User: An arginine on a loop of this target meets both an aspartate and a phenylalanine of the antibody. What are the two molecules?

Reply: The target is a cell wall hydrolase from a Nitrospirales bacterium, possibly just one domain, and the binder is an antibody Fv. Every structure and binding effect here is computed, not measured.

User: These are the sequences.

Target: MPLQMIHPKDSTHSDDTLAALTIYLEARGESFAGKLAVAAVIRNRMTHKYHSDGTVKGTVLRAKQFEPWMGRNPEEVKFDQTNRIMQESLLAWRLVQDGRKVVDGAVLFYNPQLVKTPRWAQVNRKVAKIGGHEFFNKHTI

Starting Fv: VH: EVQLVESGGGLVQPGGSLRLSCAASEFTISKYAMSWVRQAPGKGLEWVSVIHFFGFTNYADSVKGRFTISRDNSKNTLYLQMNSLRAEDTGVYYCARSRYLAMDYWGQGTLVTVSS VL: DIQMTQSPSSLSASVGDRVTITCQASQDVVNFLNWYQQKPGKAPKLLIFDADKLHTGVPSRFSASGSGTDFTFTISSLQPEDIATYYCHQFATLLWTFGQGTRLEIK

Computed backbone of the complex, before any changes:
């Protein structure tokens, strides 16, 4: 049975849904800790205006920044809000919005088992590894 | 000071129902995750359920389908509706407030006894 | 489900002793682990959050460390008021679990 969602006029449905869907697609196989870490990267980018205009849409849909949206329209992605992993992703997003801290100030992440090491991972300091993902601050040696 | 006061415990037969209440003061429960944790006599702590500040709920597998966590924000009160009670549900039931997934304030508990 | 196993299940120690309790997770919980103290007849009390951070008002003789699957809780110099059962608690998944507890007594 689906959980009663946020009251429509108390939420920015497309923002929360878009953030949660991004976390879901980036970290569906990760523990809750991993989902929370990806959520924190999105929030950190918004806070610091790092490849971000301070909005969810201007952060996760920014060209070439989040792989799930490279060549894909989020309005065309079907999702089931009753799906447990989607619910976990939304919870992770809401906790970060409420101030939950994790992965220090990380603004970058990748899974080294799935993709070739990016150049920015070679020059920035890794601040955490959680599950299959490595997290980096924009901080050169 | 933050206070949590549980009530509604008592003796109930197997298969019966009981509703626990947790009245909160000095904070607004809708701004926190609220949990129930139980402890059988002489045993350890067992998490039962949580309602997150935006209304999502989670349940331990042992109670899923039988127990329902809810809240009444106008009364600043957390509830646990317990149906189809079993002997292994016997214990002290604590309500707890969570901030960032750490339970930083606990009530003193209410005893539930499920016995013929 | 992630199982949390504490060691030892009980122990006796003298005032002034260094006491160490361990908690082992069946899966990686990163640092998503808390420690609680429950004195006889009382509700639990948060001591340590996020594996190693001391909650406000908790005496400095309490400390903890660890990450991943192996965690340690330490009382540097045992005091009479530390008679309690101590629990670890993981929240790396949404099915929260406690360790079985470690009962600490004074010799």
């Amino acid at each position: 049975m689906p959980l009663q969602m946020i009251h429509p006029k108390d939420s920015t449905h497309s923002d929360d849904t878009l953030a949660a869907l991004t976390i879901y697609l980036e970290a569906r196989g990760e523990s809750f800790a991993g989902k929370l870490a990806v959520a924190a990267v999105i929030r950190n980018r918004m806070t610091h205006k790092y490849h971000s205009d301070g909005t969810v849409k201007g952060t996760v849909l920014r060209a070439k920044q989040f792989e799930p949206w490279m060549g894909r329209n989020p309005e065309e992605v079907k999702f089931d809000q009753t799906n447990r992993i989607m619910q976990e992703s939304l919870l992770a997003w809401r906790l970060v919005q409420d101030g939950r801290k994790v992965v220090d100030g990380a603004v970058l992440f990748y899974n080294p088992q799935l993709v070739k090491t990016p150049r920015w991972a070679q020059v920035n300091r890794k601040v955490a590894k959680i599950g299959g993902h490595e997290f980096f601050n924009k901080h050169t040696i | 000071e933050v206070q949590l006061v549980e009530s509604g415990g008592g003796l109930v037969q197997p298969g019966g129902s009981l509703r626990l209440s947790c009245a909160a003061s000095e904070f607004t429960i809708s701004k926190y995750a609220m949990s129930w944790v139980r402890q059988a006599p002489g045993k350890g702590l067992e998490w039962v359920s949580v309602i997150h500040f935006f209304g999502f709920t989670n349940y331990a597998d042992s109670v899923k389908g039988r127990f329902t966590i809810s809240r009444d924000n106008s009364k600043n009160t957390l509830y646990l509706q317990m149906n189809s009670l079993r002997a292994e549900d016997t214990g002290v039931y604590y309500c707890a407030r969570s901030r960032y997934l750490a339970m930083d304030y606990w009530g003193q508990g209410t005893l539930v006894t499920v016995s013929s | 489900d992630i199982q949390m196993t504490q060691s030892p299940s009980s122990l006796s120690a003298s005032v002034g002793d260094r006491v160490t309790i361990t908690c082992q997770a069946s899966q990686d919980v990163v640092n998503f682990l808390n420690w609680y103290q429950q004195k006889p007849g009382k509700a639990p009390k948060l001591l340590i959050f996020d594996a190693d951070k001391l909650h406000t008002g908790v005496p400095s003789r309490f400390s903890a460390s660890g990450s991943g699957t192996d965690f340690t809780f330490t009382i540097s110099s045992l005091q009479p008021e530390d008679i309690a059962t101590y629990y670890c608690h993981q929240f790396a998944t949404l099915l929260w679990t406690f360790g079985q507890g470690t009962r600490l007594e004074i010799k």

How do they fit together?

Reply: Numbering is sequential along each chain. H: and L: mark the antibody's heavy and light chains, and unprefixed residues are the target's. That arginine, R100, forms a salt bridge with L:D50 and lies against L:F91. The heavy chain covers a helix bearing L91, R94 and L95, while the light chain reaches F32, A33 and I130.

User: The first trial is H:Y100→G, in CDR-H3. The tyrosine rests against D98 and hydrogen-bonds to its backbone. Is the variant a poorer binder than the starting design?

Reply: Yes, it is predicted to be poorer, with no reliable placement on the target. Glycine probably gives up contact and loosens the loop. The starting design remains the incumbent.

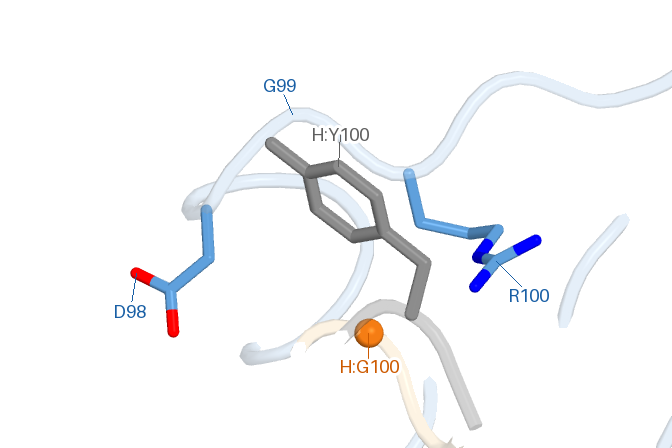
H:Y100→G near D98, G99 and R100, with the old side chain gray, the new one orange and target residues blue. Only one of the repeated predictions is pictured each time, with dashes for its possible hydrogen bonds; the discussion ignores those that don't recur across predictions.

User: L:K53, in CDR-L2, has no consistent contact with the target. Would L:K53→E compromise the hold?

Reply: Yes, the prediction is a much weaker hold, and the docking becomes uncertain. The contacts don't explain why.

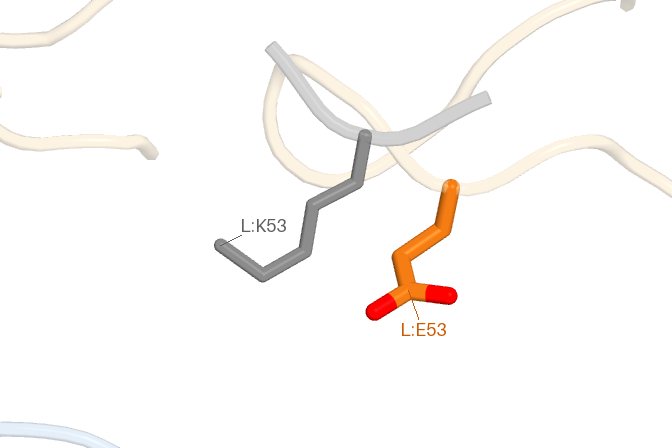
L:K53→E, with no target residue close enough to draw.

User: H:F54, in CDR-H2, lies against L91 and R94. Does H:F54→Y weaken or strengthen the association?

Reply: It sharply weakens the predicted association, leaving no dependable arrangement. The added hydroxyl may lack room or a polar partner on this partly hydrophobic helix face.

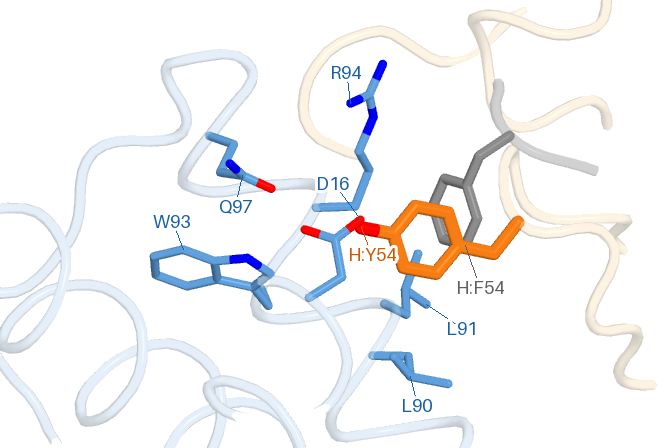
H:F54→Y among D16, L90, L91, W93, R94 and Q97.

User: Estimate the effect of H:Y100→L, replacing the tyrosine that bonds to D98's backbone.

Reply: Binding is expected to improve, and this becomes the incumbent. Leucine touches D98, G99 and R100, and its backbone hydrogen-bonds to R100. L:F32 also reaches R100, though L:A92 loses its backbone bond to F32. Given the glycine result, the position seems to need a side chain, with leucine fitting this target loop better than tyrosine.

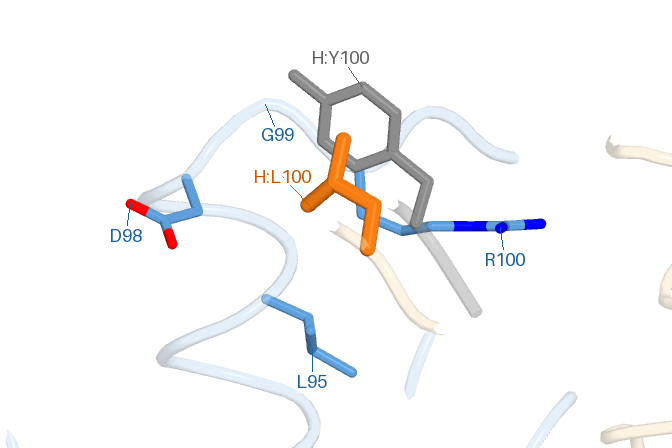
H:Y100→L beside L95, D98, G99 and R100.

User: In the incumbent, H:F56 contacts R84, Q87 and E88, while H:T57 only grazes R84. Is H:F56→N/H:T57→I a poorer binder?

Reply: Yes, far poorer by prediction, with no trustworthy binding geometry. Asparagine may cover the helix less well than a hydrophobic residue, but either swap could be responsible.

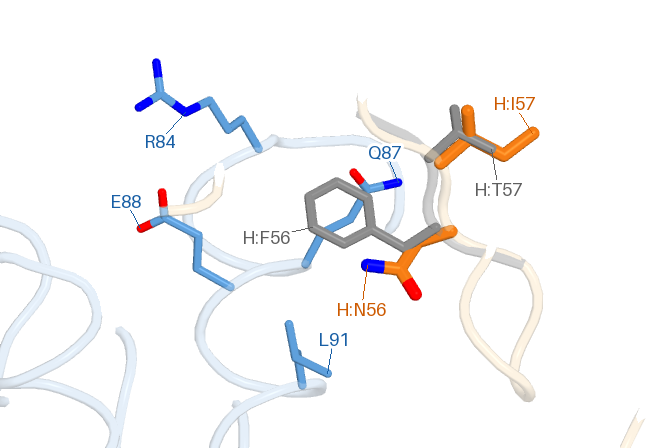
H:F56→N/H:T57→I near R84, Q87, E88 and L91.

User: Would H:F53→D/H:F56→E compromise the hold? The first ring touches R94, and the second R84, Q87 and E88.

Reply: Yes, the modelled hold suffers badly, and the Fv has no clear placement. Two hydrophobic rings become acids, one potentially repelled by E88, though their effects can't be separated here.

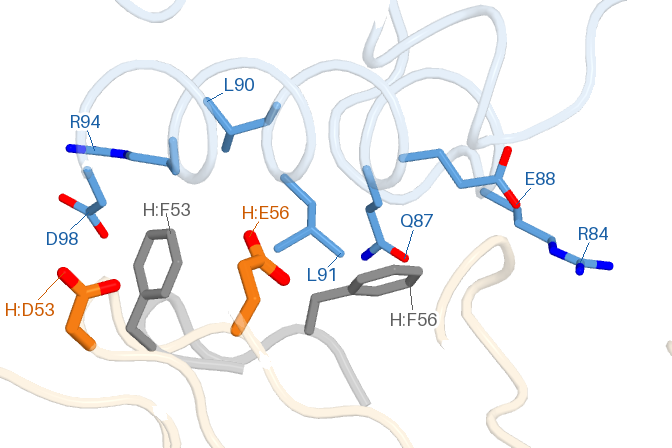
H:F53→D/H:F56→E with R84, Q87, E88, L90, L91, R94 and D98.

User: L:L94, in CDR-L3, nestles against F32, E88 and L91. Does L:L94→F weaken or strengthen the association?

Reply: It greatly weakens the computed association, and no convincing complex emerges. The ring is plausibly too bulky for the space between those residues.

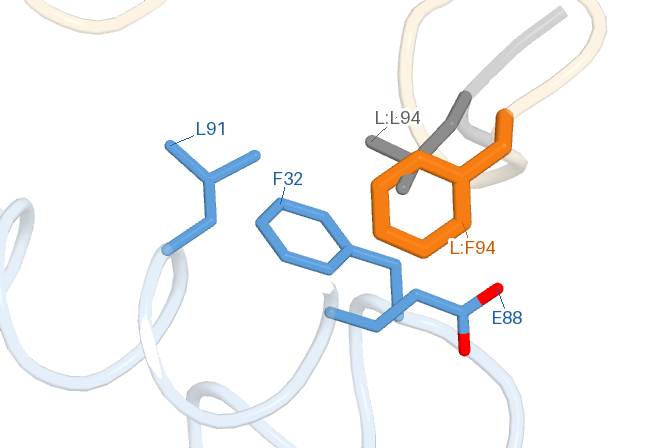
L:L94→F facing F32, E88 and L91.

User: Estimate what H:F56→L does on its own, where the ring spans R84, Q87 and E88.

Reply: Predicted binding improves, so the swap joins H:L100 in the incumbent. Leucine keeps Q87 and E88 but lets go of R84, and L:F32 loses R100. The gain despite these losses suggests that a smaller hydrophobic group sits more comfortably against the nonpolar stems of the helix's side chains.

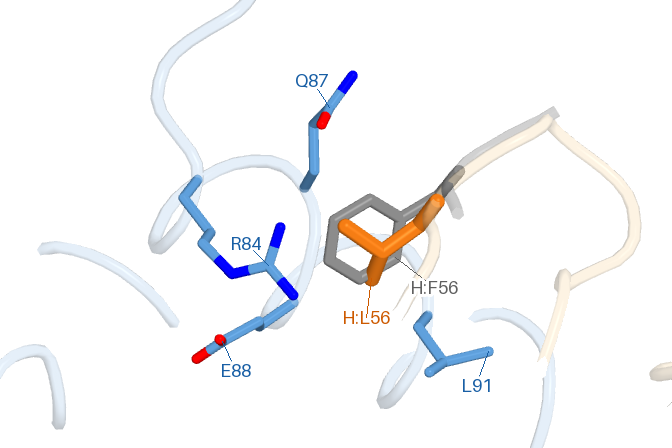
H:F56→L near R84, Q87, E88 and L91.

User: H:H52, in CDR-H2, leans on L91. Is H:H52→Y a poorer binder than the incumbent?

Reply: Yes, it is predicted to be much poorer. Tyrosine still touches L91, so the contacts offer no explanation, although the larger ring might crowd its neighbours.

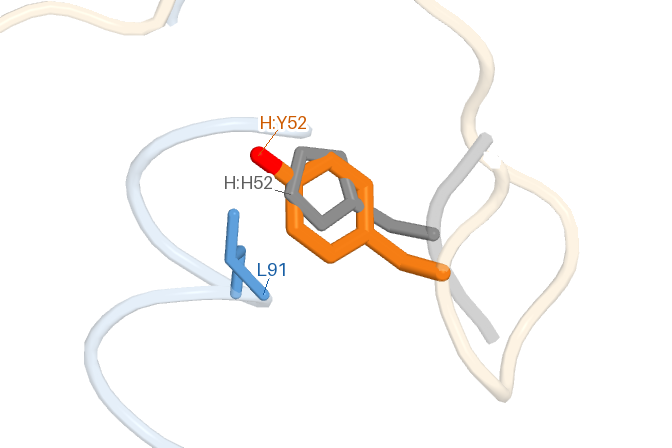
H:H52→Y next to L91.

User: L:L94 now contacts F32 and E88. Would L:L94→Q compromise the hold?

Reply: Yes, severely, according to the prediction. Glutamine keeps E88 but loses F32. A new hydrogen bond from H:N58 to R84 and renewed contact between L:F32 and R100 don't compensate. Together with the phenylalanine result, this suggests the spot needs both leucine's size and its hydrophobicity.

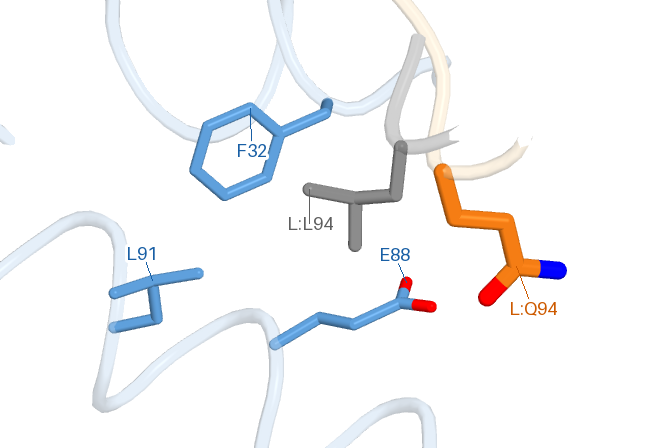
L:L94→Q with F32, E88 and L91.

User: H:A102, in CDR-H3, has no regular target contact, and L:A92, in CDR-L3, makes a backbone-to-backbone hydrogen bond with A33. Does H:A102→Y/L:A92→F weaken or strengthen the association?

Reply: It greatly strengthens the predicted association, and both swaps enter the incumbent. L:F92 keeps the backbone bond and adds contact with S31, A33 and I130, while H:Y102 has no lasting target contact. H:L101 gains F32, and L:F32 trades L36 for I130. Covering the patch around A33 and I130 is a plausible reason, but the tyrosine could help indirectly, so neither swap gets sole credit.

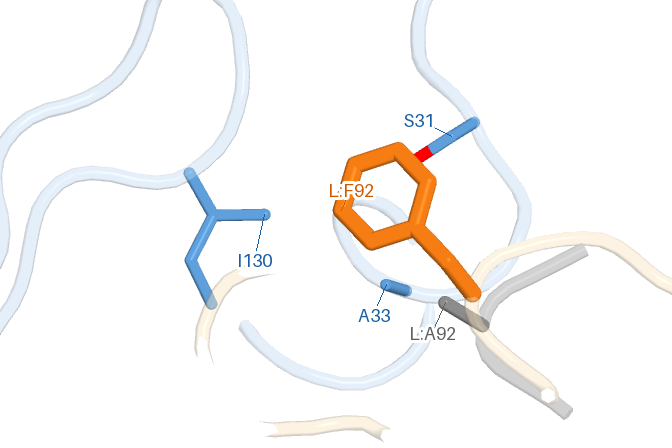
L:A92→F, one swap of the pair, beside S31, A33 and I130.

User: H:L101, in CDR-H3, sits against F32 and L95. Estimate the effect of H:L101→V.

Reply: Expect substantially impaired binding. Valine only brushes F32, L95 and R100. Although hydrophobic, it is probably too short to fill the space.

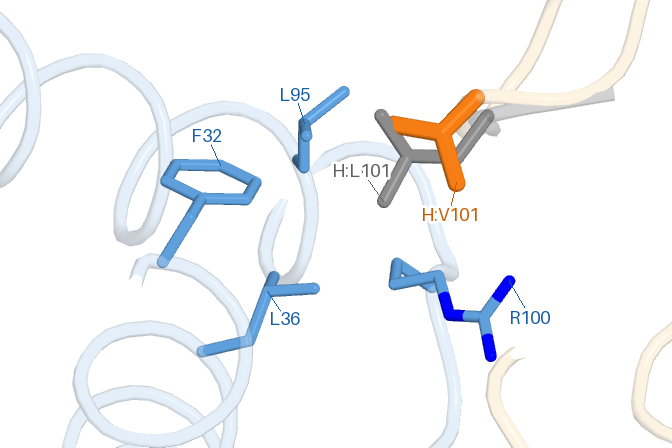
H:L101→V near F32, L36, L95 and R100.

User: L:F92 covers S31, A33 and I130 and bonds to A33's backbone. Is L:F92→Y a poorer binder?

Reply: No, the two are predicted to be about equivalent, and the incumbent keeps phenylalanine. Tyrosine preserves all those contacts, so the hydroxyl apparently fits without contributing much.

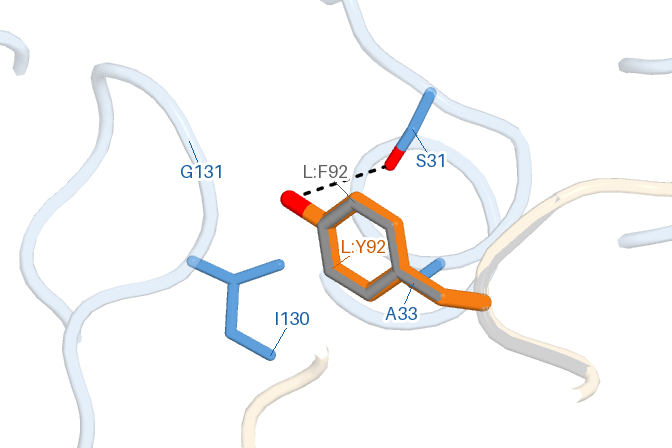
L:F92→Y with S31, A33, I130 and G131.

User: H:F53, in CDR-H2, now touches L91 and R94. Would H:F53→A compromise the hold?

Reply: Unlikely; the modelled hold stays about the same, and the incumbent stands. Alanine makes no sustained contact, which suggests the ring adds little despite touching the helix.

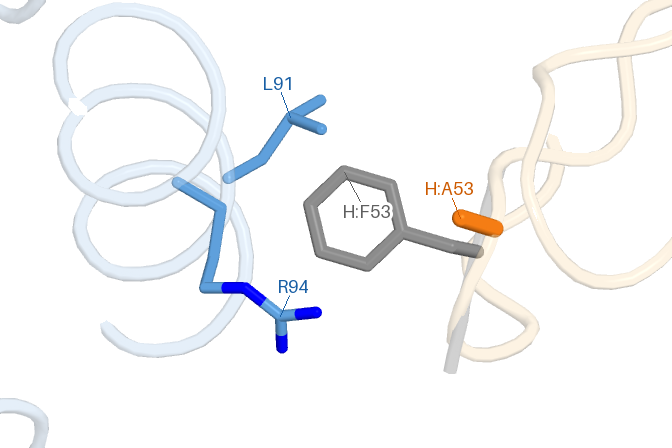
H:F53→A opposite L91 and R94.

User: Does H:F53→E, replacing that same ring against L91 and R94, weaken or strengthen the association?

Reply: Neither, to any clear degree, in the prediction, so phenylalanine stays. Glutamate forms a salt bridge with R94 but lies close to the negatively charged D98. Those effects may cancel, or, as alanine suggests, the position may simply matter little. This also casts suspicion on H:F56→E in the earlier acidic pair, though that trial uses aspartate and a different background.

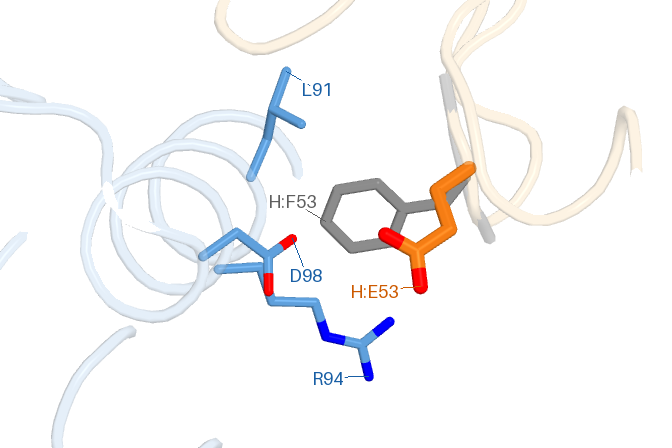
H:F53→E near L91, R94 and D98.

User: Which design comes out best overall?

Reply: The incumbent carrying H:F56→L/H:Y100→L/H:A102→Y/L:A92→F. It is predicted to bind far better than the starting design, with a confidently modelled interface.

Final Fv: VH: EVQLVESGGGLVQPGGSLRLSCAASEFTISKYAMSWVRQAPGKGLEWVSVIHFFGLTNYADSVKGRFTISRDNSKNTLYLQMNSLRAEDTGVYYCARSRLLYMDYWGQGTLVTVSS VL: DIQMTQSPSSLSASVGDRVTITCQASQDVVNFLNWYQQKPGKAPKLLIFDADKLHTGVPSRFSASGSGTDFTFTISSLQPEDIATYYCHQFFTLLWTFGQGTRLEIK

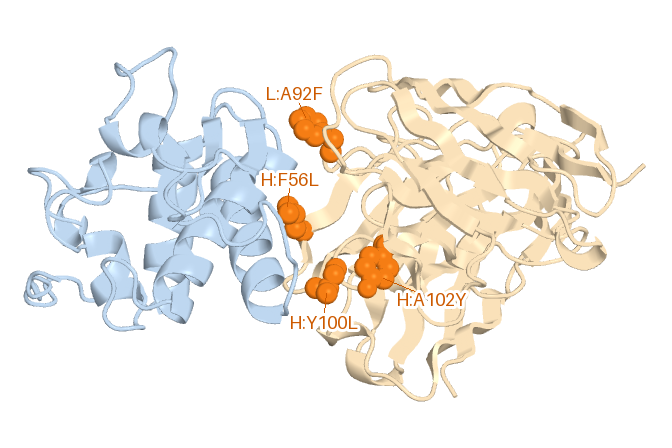
The whole final complex, with the target pale blue, the binder pale orange and side chains that differ from the start as orange spheres.

User: What does this target want from a binder?

Reply: The predictions favor closely sized hydrophobic side chains, even against polar residues. Leucine suits H:100 along the loop from D98 to R100, H:56 against Q87 and E88, H:101 against F32 and L95, and L:94 between F32, E88 and L91. At L:92, phenylalanine or tyrosine covers S31, A33 and I130 while keeping the backbone bond to A33, with the gain seen only alongside H:Y102.

They also favor retaining H:H52 and H:F54 against L91, and L:K53 for reasons the contacts don't reveal. L:D50 and L:F91 meet R100 in both the starting and final designs, but no swap tests them. H:53 is permissive, accepting alanine or glutamate.

The changes they disfavor are glycine at H:100, valine at H:101, tyrosine at H:52 or H:54, phenylalanine or glutamine at L:94, and glutamate at L:53. Polar residues at H:56 are suspect too, though they appear only in paired swaps.